# A nanobody against the bacterial UPF0301 protein CBB66_04070

The surface that this nanobody covers on the bacterial UPF0301 protein CBB66_04070 is built mostly from loops and strands. Nonpolar and aromatic side chains form patches among exposed aspartates, and helical residues complete the site.

Target sequence: MKKLSNNFLIPMPHVNDPIFKQSLIYVCSHDNDGAMGLIINKPISDSKLKEEADSILKETHLHQISPKPNVYFGGPVDLNMGIILHPLDYISKKTIKISKHIGVTSDSKILKDIVTGNGPSMFRLSIGYAGWSNGQLEDEFENGDWLIAPSNPEIIFNMPDEKKWNYINNKLGIDINQFSGHGGFA

Starting nanobody: EVQLVESGGGVVQPGGSLRLSCAASGFTFSSYSMYWYRQAAGIERELIASISSGGITFYVDSVKGRFTISRDNSENTMYLQMNSLRAEDTGLYYCAAKNEEDFPKPKRYWGQGTLVTVSS

Computed backbone of the complex, before any changes:
Amino acid sequence: MKKLSNNFLIPMPHVNDPIFKQSLIYVCSHDNDGAMGLIINKPISDSKLKEEADSILKETHLHQISPKPNVYFGGPVDLNMGIILHPLDYISKKTIKISKHIGVTSDSKILKDIVTGNGPSMFRLSIGYAGWSNGQLEDEFENGDWLIAPSNPEIIFNMPDEKKWNYINNKLGIDINQFSGHGGFA
Amino acid sequence: EVQLVESGGGVVQPGGSLRLSCAASGFTFSSYSMYWYRQAAGIERELIASISSGGITFYVDSVKGRFTISRDNSENTMYLQMNSLRAEDTGLYYCAAKNEEDFPKPKRYWGQGTLVTVSS
């Protein structure tokens, strides 16, 4: 199976996992040990988790930059970890390169660099991430749980989050509501 | 060496309560994220609640407001207080642990599960 890094995953309608329903997932790494991805279309809606996100912005001084950055729910793994998705005009020792254009970094240095004006030209801050164990994403893909779409930095960084889901589904020509009724024959 | 042992499962009537425990050994508990998963018959395991090393909690919508996850780092134990139990809460409950220093690797360690049955 080809590795899926730098692609979007779109859950099919039969995926019942409440975390991933209507989630657009950007795959950040995919190797023989598993996969890691970020949900990129869901702002934090849990009130307690939102309070923690606001506290993180204050503790790191990110609330001081203009405009104030949004904090996104990246997934349920490692929820006290801030994860920065950004172009490779910024690279630190801890940066994981996803493609020739995009990296992901989780350290305190990138946060300080953003606040001081030495960070990447743009970024997305998430807390938590989605994880798949060895073989899990491959099995789920073979079971038809996911559609794959090519990623685009404009979709990731510039498209309003509420428009991403419909844009990707329309681009793929997918009516997810019709899959459950598609069992008819001519 | 890593061990997670669940306890506290049992049979309870709808509307009742149970408290699950997950006793951990073989690692530095205070640096790990901890998770409760639930597996109903014929369904894959689903995450229902988590707690980070720093105490940040997450709940799926189906248990939010009814279940409370907590941890006691001095006892190396995670808990799940389950209130207002429903028939759909029936299943095998697993605890899991992940070392937060293993980013981005998604490896998790698993307990063996404790059975919760909600029946009238």
């Amino acid at each position: 199976m080809k590795k899926l890094s730098n692609n979007f995953l779109i859950p099919m309608p039969h995926v019942n996992d409440p975390i991933f329903k209507q989630s657009l997932i950007y795959v950040c790494s995919h190797d023989n040990d598993g996969a890691m991805g970020l949900i990129i279309n869901k702002p934090i809606s849990d009130s307690k988790l939102k309070e923690e996100a606001d506290s993180i912005l204050k503790e790191t001084h990110l609330h001081q930059i203009s405009p104030k950055p949004n904090v996104y729910f990246g997934g349920p793994v490692d929820l006290n970890m801030g994860i920065i998705l950004h172009p490779l005009d910024y690279i630190s020792k801890k940066t994981i390169k996803i493609s020739k254009h995009i990296g992901v970094t989780s350290d305190s240095k990138i946060l300080k660099d953003i606040v001081t004006g030495n960070g990447p030209s743009m970024f997305r801050l998430s807390i938590g991430y989605a994880g798949w164990s060895n073989g899990q994403l491959e099995d789920e893909f073979e079971n038809g749980d996911w559609l794959i779409a090519p990623s685009n930095p404009e979709i990731i960084f510039n498209m309003p989050d509420e428009k991403k889901w419909n844009y990707i589904n329309n681009k793929l020509g997918i009516d997810i509501n019709q899959f459950s009724g598609h069992g008819g024959f001519a | 060496e890593v061990q997670l042992v669940e306890s506290g499962g049992g049979v309870v009537q709808p509307g009742g309560s149970l408290r699950l425990s997950c006793a951990a050994s073989g690692f530095t508990f205070s640096s790990y994220s901890m998770y409760w998963y639930r597996q109903a018959a014929g369904i894959e395991r689903e995450l229902i609640a988590s707690i980070s090393s720093g105490g940040i909690t997450f709940y799926v919508d189906s248990v939010k407001g009814r279940f409370t996850i907590s941890r006691d780092n001095s006892e190396n134990t995670m808990y799940l207080q389950m209130n207002s139990l429903r028939a759909e809460d029936t299943g095998l409950y697993y605890c899991a642990a992940k070392n937060e220093e293993d980013f981005p690797k998604p490896k998790r360690y698993w307990g063996q599960g404790t059975l919760v049955t909600v029946s009238s």

All structures and binding changes described here are computational predictions, not experimental observations. Numbering runs sequentially along each chain and follows no antibody scheme. Each mutant is made from the running best, initially the starting nanobody, and compared with it.

## S53N and F103I

The binder's Ser53, in CDR2, only grazes target Asn80, whereas its Phe103, in CDR3, nestles among target Met36, Met81, Ile83, Ile96, Ser106 and Tyr129. Together the changes are predicted to be strongly deleterious. No reliable binding pose emerges. Isoleucine probably cannot fill the ring's largely nonpolar pocket, although S53N may share the blame.

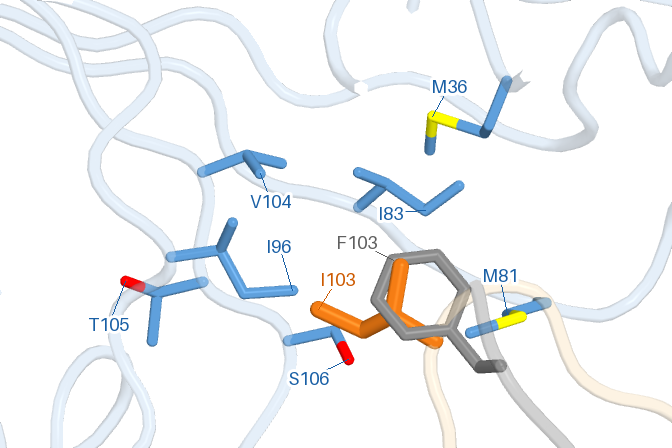
F103I near target Met36, Met81 and Ile83, with the old side chain gray, the new one orange and target residues blue. Throughout, dashed lines are the polar contacts of just the one model drawn; some don't hold up in repeat predictions, and the text doesn't count them.

## P104W

Pro104 in CDR3 rests against target Met36 and Ile96. Tryptophan here is expected to hurt severely. The nanobody no longer has a well-defined placement, perhaps because the indole is too large or because the loop depends on proline's constrained backbone.

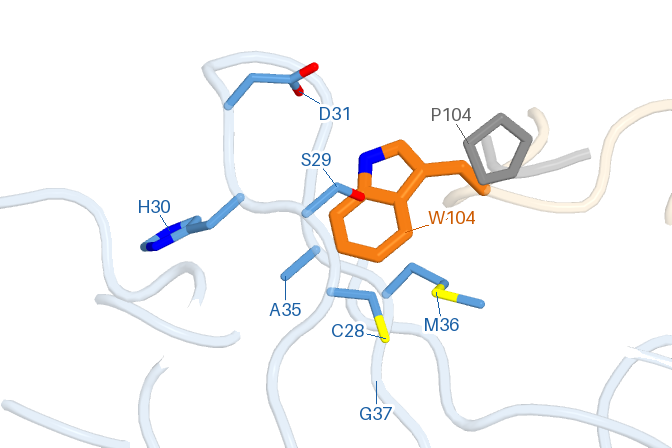
P104W overlaid on the earlier design's pose, near target Ser29, Asp31 and Met36.

## S52K and R108W

Ser52 in CDR2 hydrogen-bonds to target Asn80, and Arg108 in CDR3 brushes target Val77, Gly131, Ser133 and Gln136. This pair is predicted to be very harmful. The pose is too uncertain to assign contacts. A long lysine may not fit where serine makes its close polar contact, but neither change is tested alone.

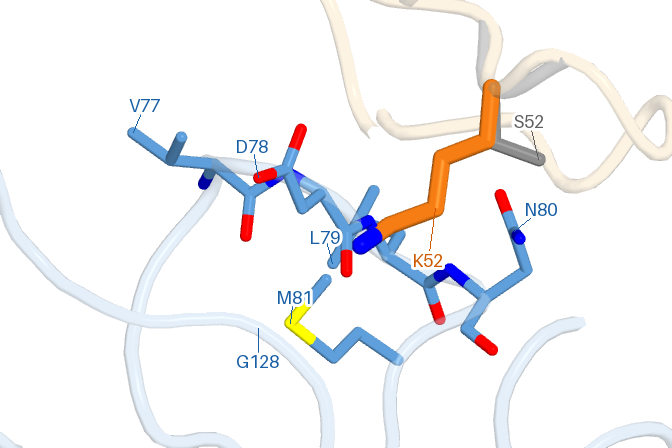
S52K overlaid on the earlier design's pose, near target Asp78, Leu79 and Asn80.

## F58V and P106W

Phe58 in CDR2 covers target Ile19, Phe73 and Leu79, while Pro106 in CDR3 lies against target Gly34, Gly131 and Trp132. A large deleterious effect is predicted, with no dependable complex. Valine may leave the hydrophobic patch underfilled, tryptophan may crowd the target backbone, or both.

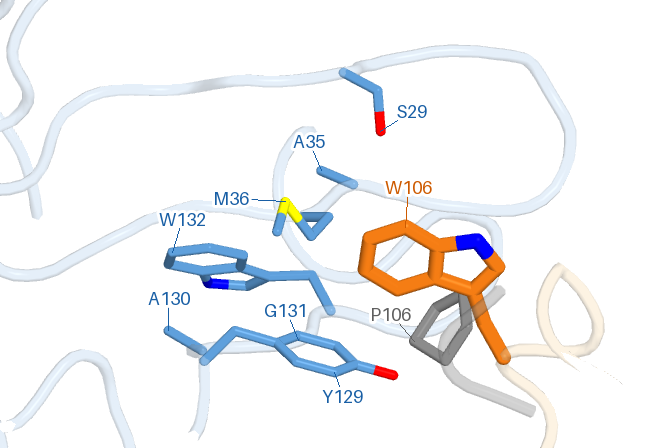
P106W overlaid on the earlier design's pose, near target Tyr129, Gly131 and Trp132.

## F58G and P106I

Binder Phe58 now loses its whole side chain from the target's Ile19 patch, and binder Pro106, beside target Trp132, becomes isoleucine. These changes are expected to hurt badly. Again no trustworthy pose results. Both mutants lack the Phe58 ring, which suggests that it matters, though both also alter position 106.

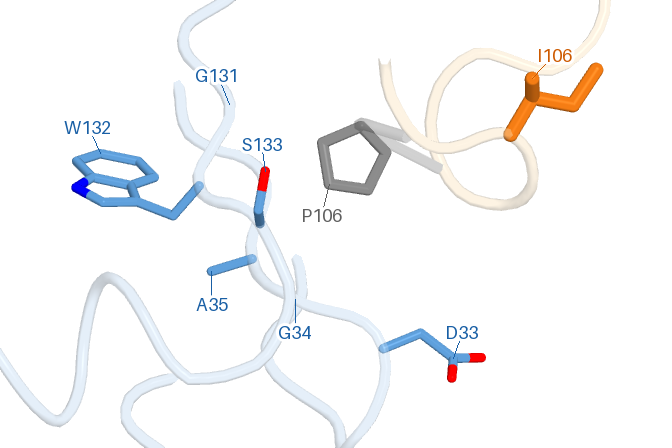
P106I overlaid on the earlier design's pose, near target Gly34, Gly131 and Trp132.

## S52H and I56V

In CDR2, Ser52 and Ile56 both touch target Asn80, and Ile56 also meets target Glu52. The combination is predicted to be highly deleterious, so the starting nanobody remains the running best. The binding geometry is unresolved. As with lysine, position 52 may lack room for histidine, but shortening Ile56 could also contribute.

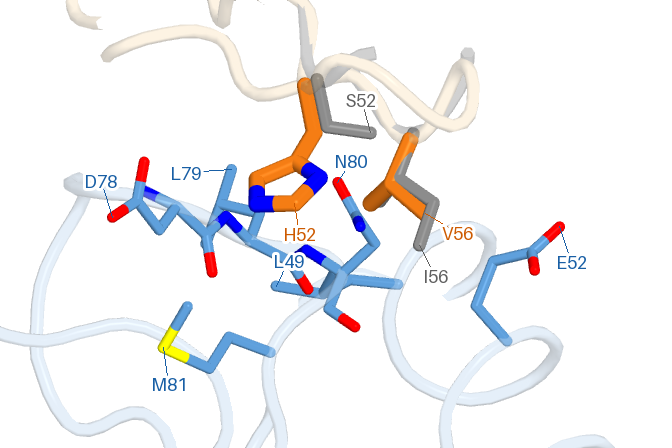
S52H and I56V overlaid on the earlier design's pose, near target Glu52, Leu79 and Asn80.

## K98H and P106M

Lys98 in CDR3 forms a salt bridge with target Asp78, hydrogen-bonds to Tyr129 and leans on Val77. Binder Pro106 touches target Gly34, Gly131 and Trp132. The pair is predicted to be beneficial, and this mutant becomes the running best.

His98 holds target Asp78 through a hydrogen bond, while Met106 leaves target Gly34 and extends to Val77 and Tyr129. Elsewhere, binder Tyr35 meets target Val77, binder Arg108 bonds to the backbone of target Gly131, and binder Glu44 approaches the like charge of target Asp145. The added packing and hydrogen bonding may outweigh the lost salt bridge, but the credit cannot be divided between the changes.

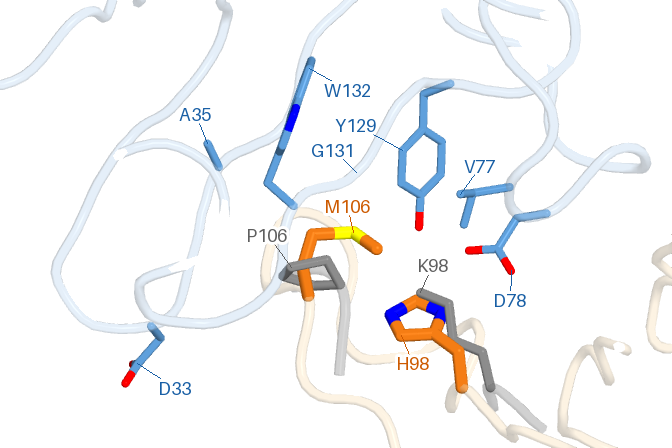
K98H and P106M with target Val77, Asp78, Tyr129 and Trp132.

## R108F

Binder Arg108 now donates a hydrogen bond to the backbone of target Gly131. Phenylalanine is expected to help, and it is carried forward. The ring gives up that bond and settles on target Val77. Covering a nonpolar side chain is plausibly worth more here than a hydrogen bond for which water competes.

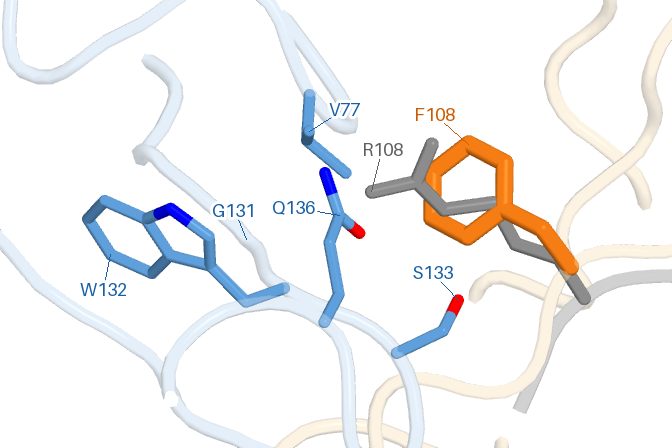
R108F with target Val77, Gly131 and Gln136.

## E100H and F108L

Glu100 in CDR3 lies against target Asp78, despite their like charges, and hydrogen-bonds to Asn80. Binder Phe108 covers target Val77. Changing both is predicted to be harmful, and neither change is kept.

His100 still touches target Asp78 but loses the Asn80 bond, and Leu108 makes no lasting contact. New hydrogen bonds, from binder Ser53 to target Asn80 and binder His98 to target Tyr129, apparently do not compensate. The lost contacts may cost more than removing the charge repulsion saves.

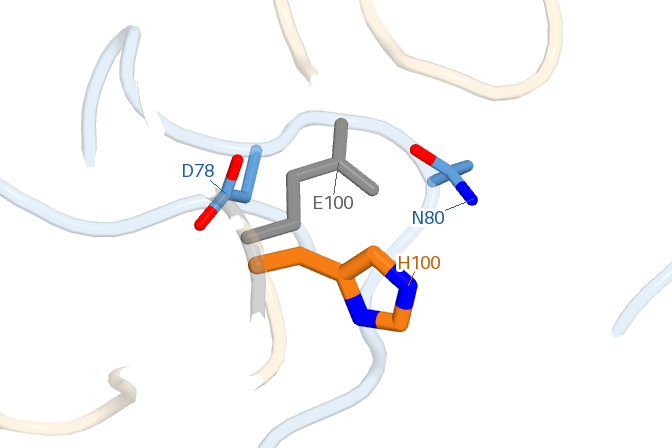
E100H with target Asp78 and Asn80.

## K107R

Lys107 in CDR3 makes only glancing contact with target Ser133. Arginine is predicted to be neutral, and the running best stands. The new side chain merely skims target Asp33, while binder Met106 picks up target Met36. Exchanging one positive residue for another probably matters little at the margin of the interface.

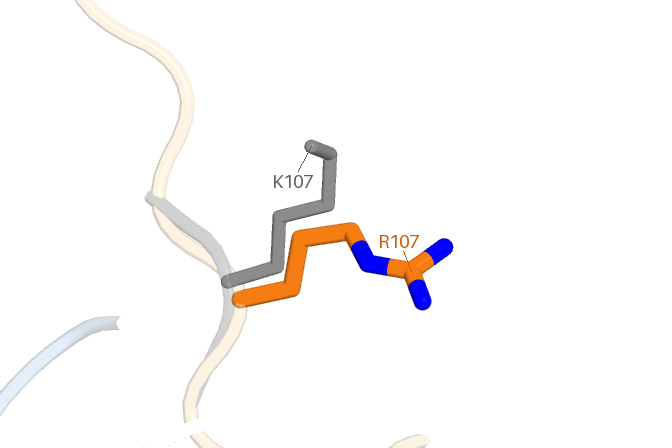
K107R, with no target residue near enough to be drawn.

## G55D and M106P

Gly55 in CDR2 has no persistent target partner. Binder Met106 touches target Val77, Tyr129, Gly131 and Trp132, and its backbone hydrogen-bonds to Ser133. Adding the aspartate while restoring proline is predicted to be helpful, and both changes enter the running best.

Pro106 fits against target Gly34, Ala35, Gly131 and Trp132 and keeps the Ser133 bond. Binder His98 gains contact with target Val77 and a hydrogen bond to Tyr129. Proline may seat this version of CDR3 better. Asp55 forms no stable contact, yet an indirect contribution cannot be excluded.

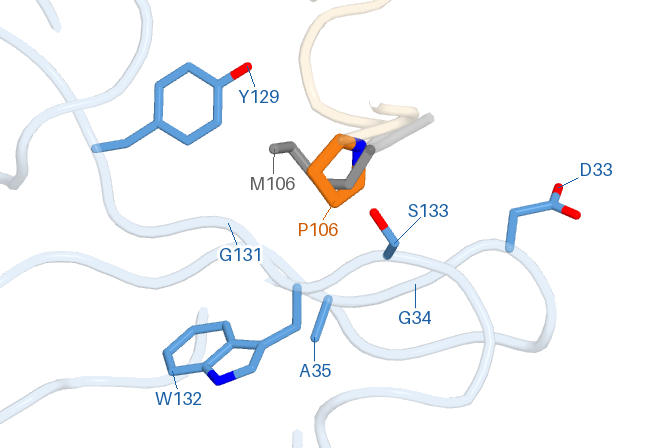
M106P with target Gly34, Ala35, Gly131 and Trp132.

## E100D

Binder Glu100, which sits beside target Asp78 and bonds to Asn80, is shortened by one methylene. The change is predicted to be severely deleterious and is dropped. Asp100 remains close to the like charge but loses the Asn80 bond. Hydrogen bonds also vanish between binder Ser33 and target Asp78, and between binder His98 and target Asp78 and Tyr129. The shorter acid seems to disturb the whole polar network.

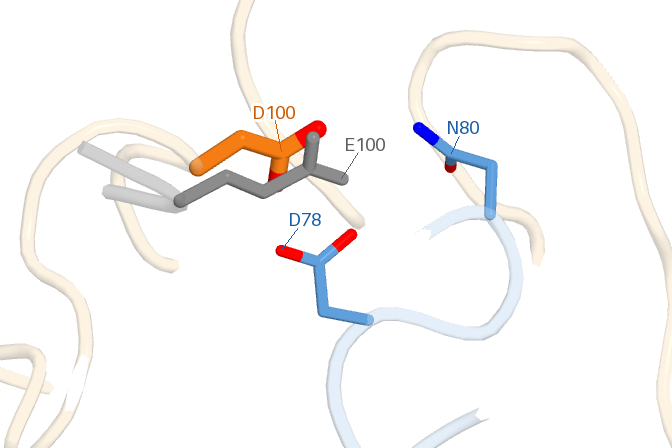
E100D with target Asp78 and Asn80.

## P104S

Binder Pro104 contacts target Met36 and Ile96. Serine is expected to hurt greatly, so proline stays. Ser104 makes a backbone hydrogen bond to target Ser29 but abandons both nonpolar contacts, although binder Phe103 takes up Ile96. Binder Val60, Glu100 and Pro106 lose their links to target Pro18, Asn80 and Gly34, respectively. Since both small serine and large tryptophan fare poorly, proline's shape and rigidity probably matter more than size alone.

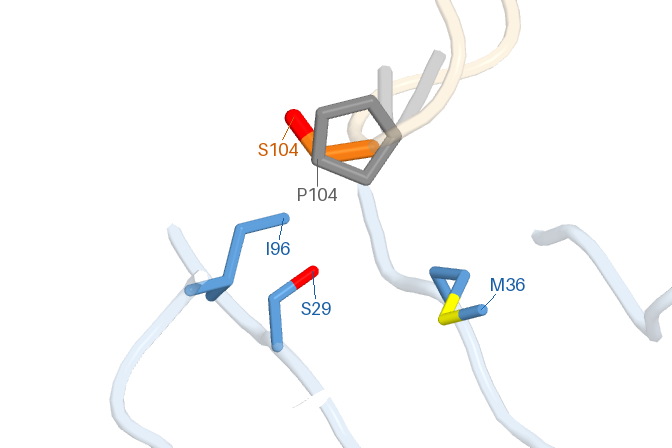
P104S with target Ser29, Met36 and Ile96.

## S50N

Ser50 in CDR2 lightly touches target Pro76 and Leu79. Asparagine is predicted to be harmful and is not retained. It hydrogen-bonds to the backbone of target Pro76, while binder Pro106 loses its backbone bond to target Ser133. Accommodating the larger amide may shift the nanobody enough to cost more than the new bond provides.

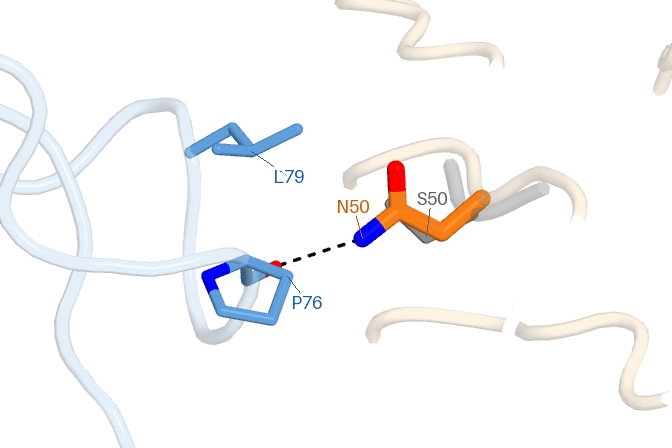
S50N with target Pro76 and Leu79.

## H98N

Binder His98 rests on target Val77 and hydrogen-bonds to Asp78 and Tyr129. Asparagine is predicted to be harmless but no improvement, so histidine remains. Asn98 keeps only the Asp78 bond. Binder Ser52 gains contact with target Leu79, and binder Pro106 trades target Gly34 and Trp132 for Tyr129. A compact hydrogen-bond donor to Asp78 may be most of what this position needs.

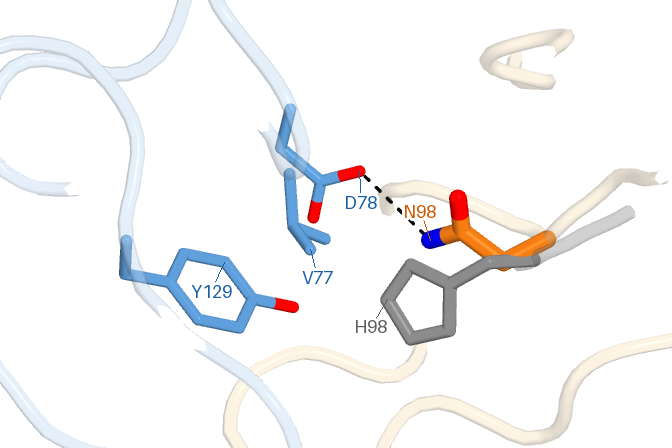
H98N with target Val77, Asp78 and Tyr129.

## The resulting design

The overall best comes from the G55D and M106P mutant and differs from the start by G55D, K98H and R108F. It is predicted to bind far better than the starting nanobody, although its modelled interface is only moderately certain.

Final sequence: EVQLVESGGGVVQPGGSLRLSCAASGFTFSSYSMYWYRQAAGIERELIASISSGDITFYVDSVKGRFTISRDNSENTMYLQMNSLRAEDTGLYYCAAHNEEDFPKPKFYWGQGTLVTVSS

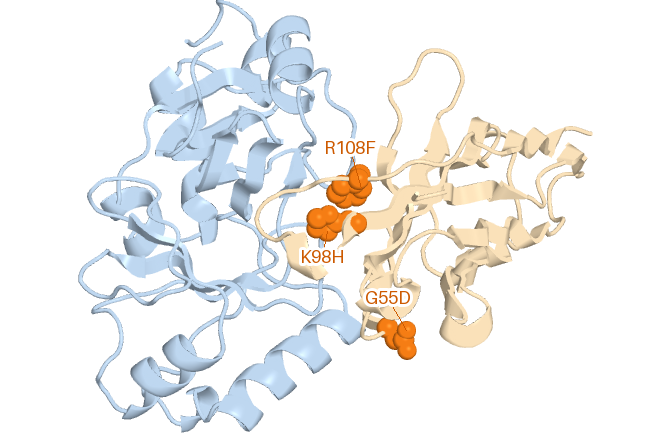
The whole final complex, with the target pale blue, the binder pale orange and side chains that differ from the start as orange spheres.

## What this target wants from a binder

The predictions favor aromatic rings on the nonpolar patches: binder Phe103 among target Met36, Met81 and Ile83, binder Phe58 over target Ile19, Phe73 and Leu79, and binder Phe108 on target Val77. Only the last is supported by a single change. They also favor proline at binder position 104 and, less decisively, at 106.

Around target Asp78 and Asn80, the preferred binder residues are Ser33, a small Ser52, histidine or asparagine at 98, and a glutamate at 100 long enough to reach Asn80. Salt bridges from binder Lys64 to target Asp46, and from binder Lys105 to target Asp31 and Asp33, persist but are untested.

The predictions argue against replacing binder Pro104, shortening Glu100 or putting asparagine at 50. Paired changes also caution against enlarging Ser52 or removing the aromatic rings. A new hydrogen bond is not expected to help when it comes at the expense of the surrounding packing and polar network.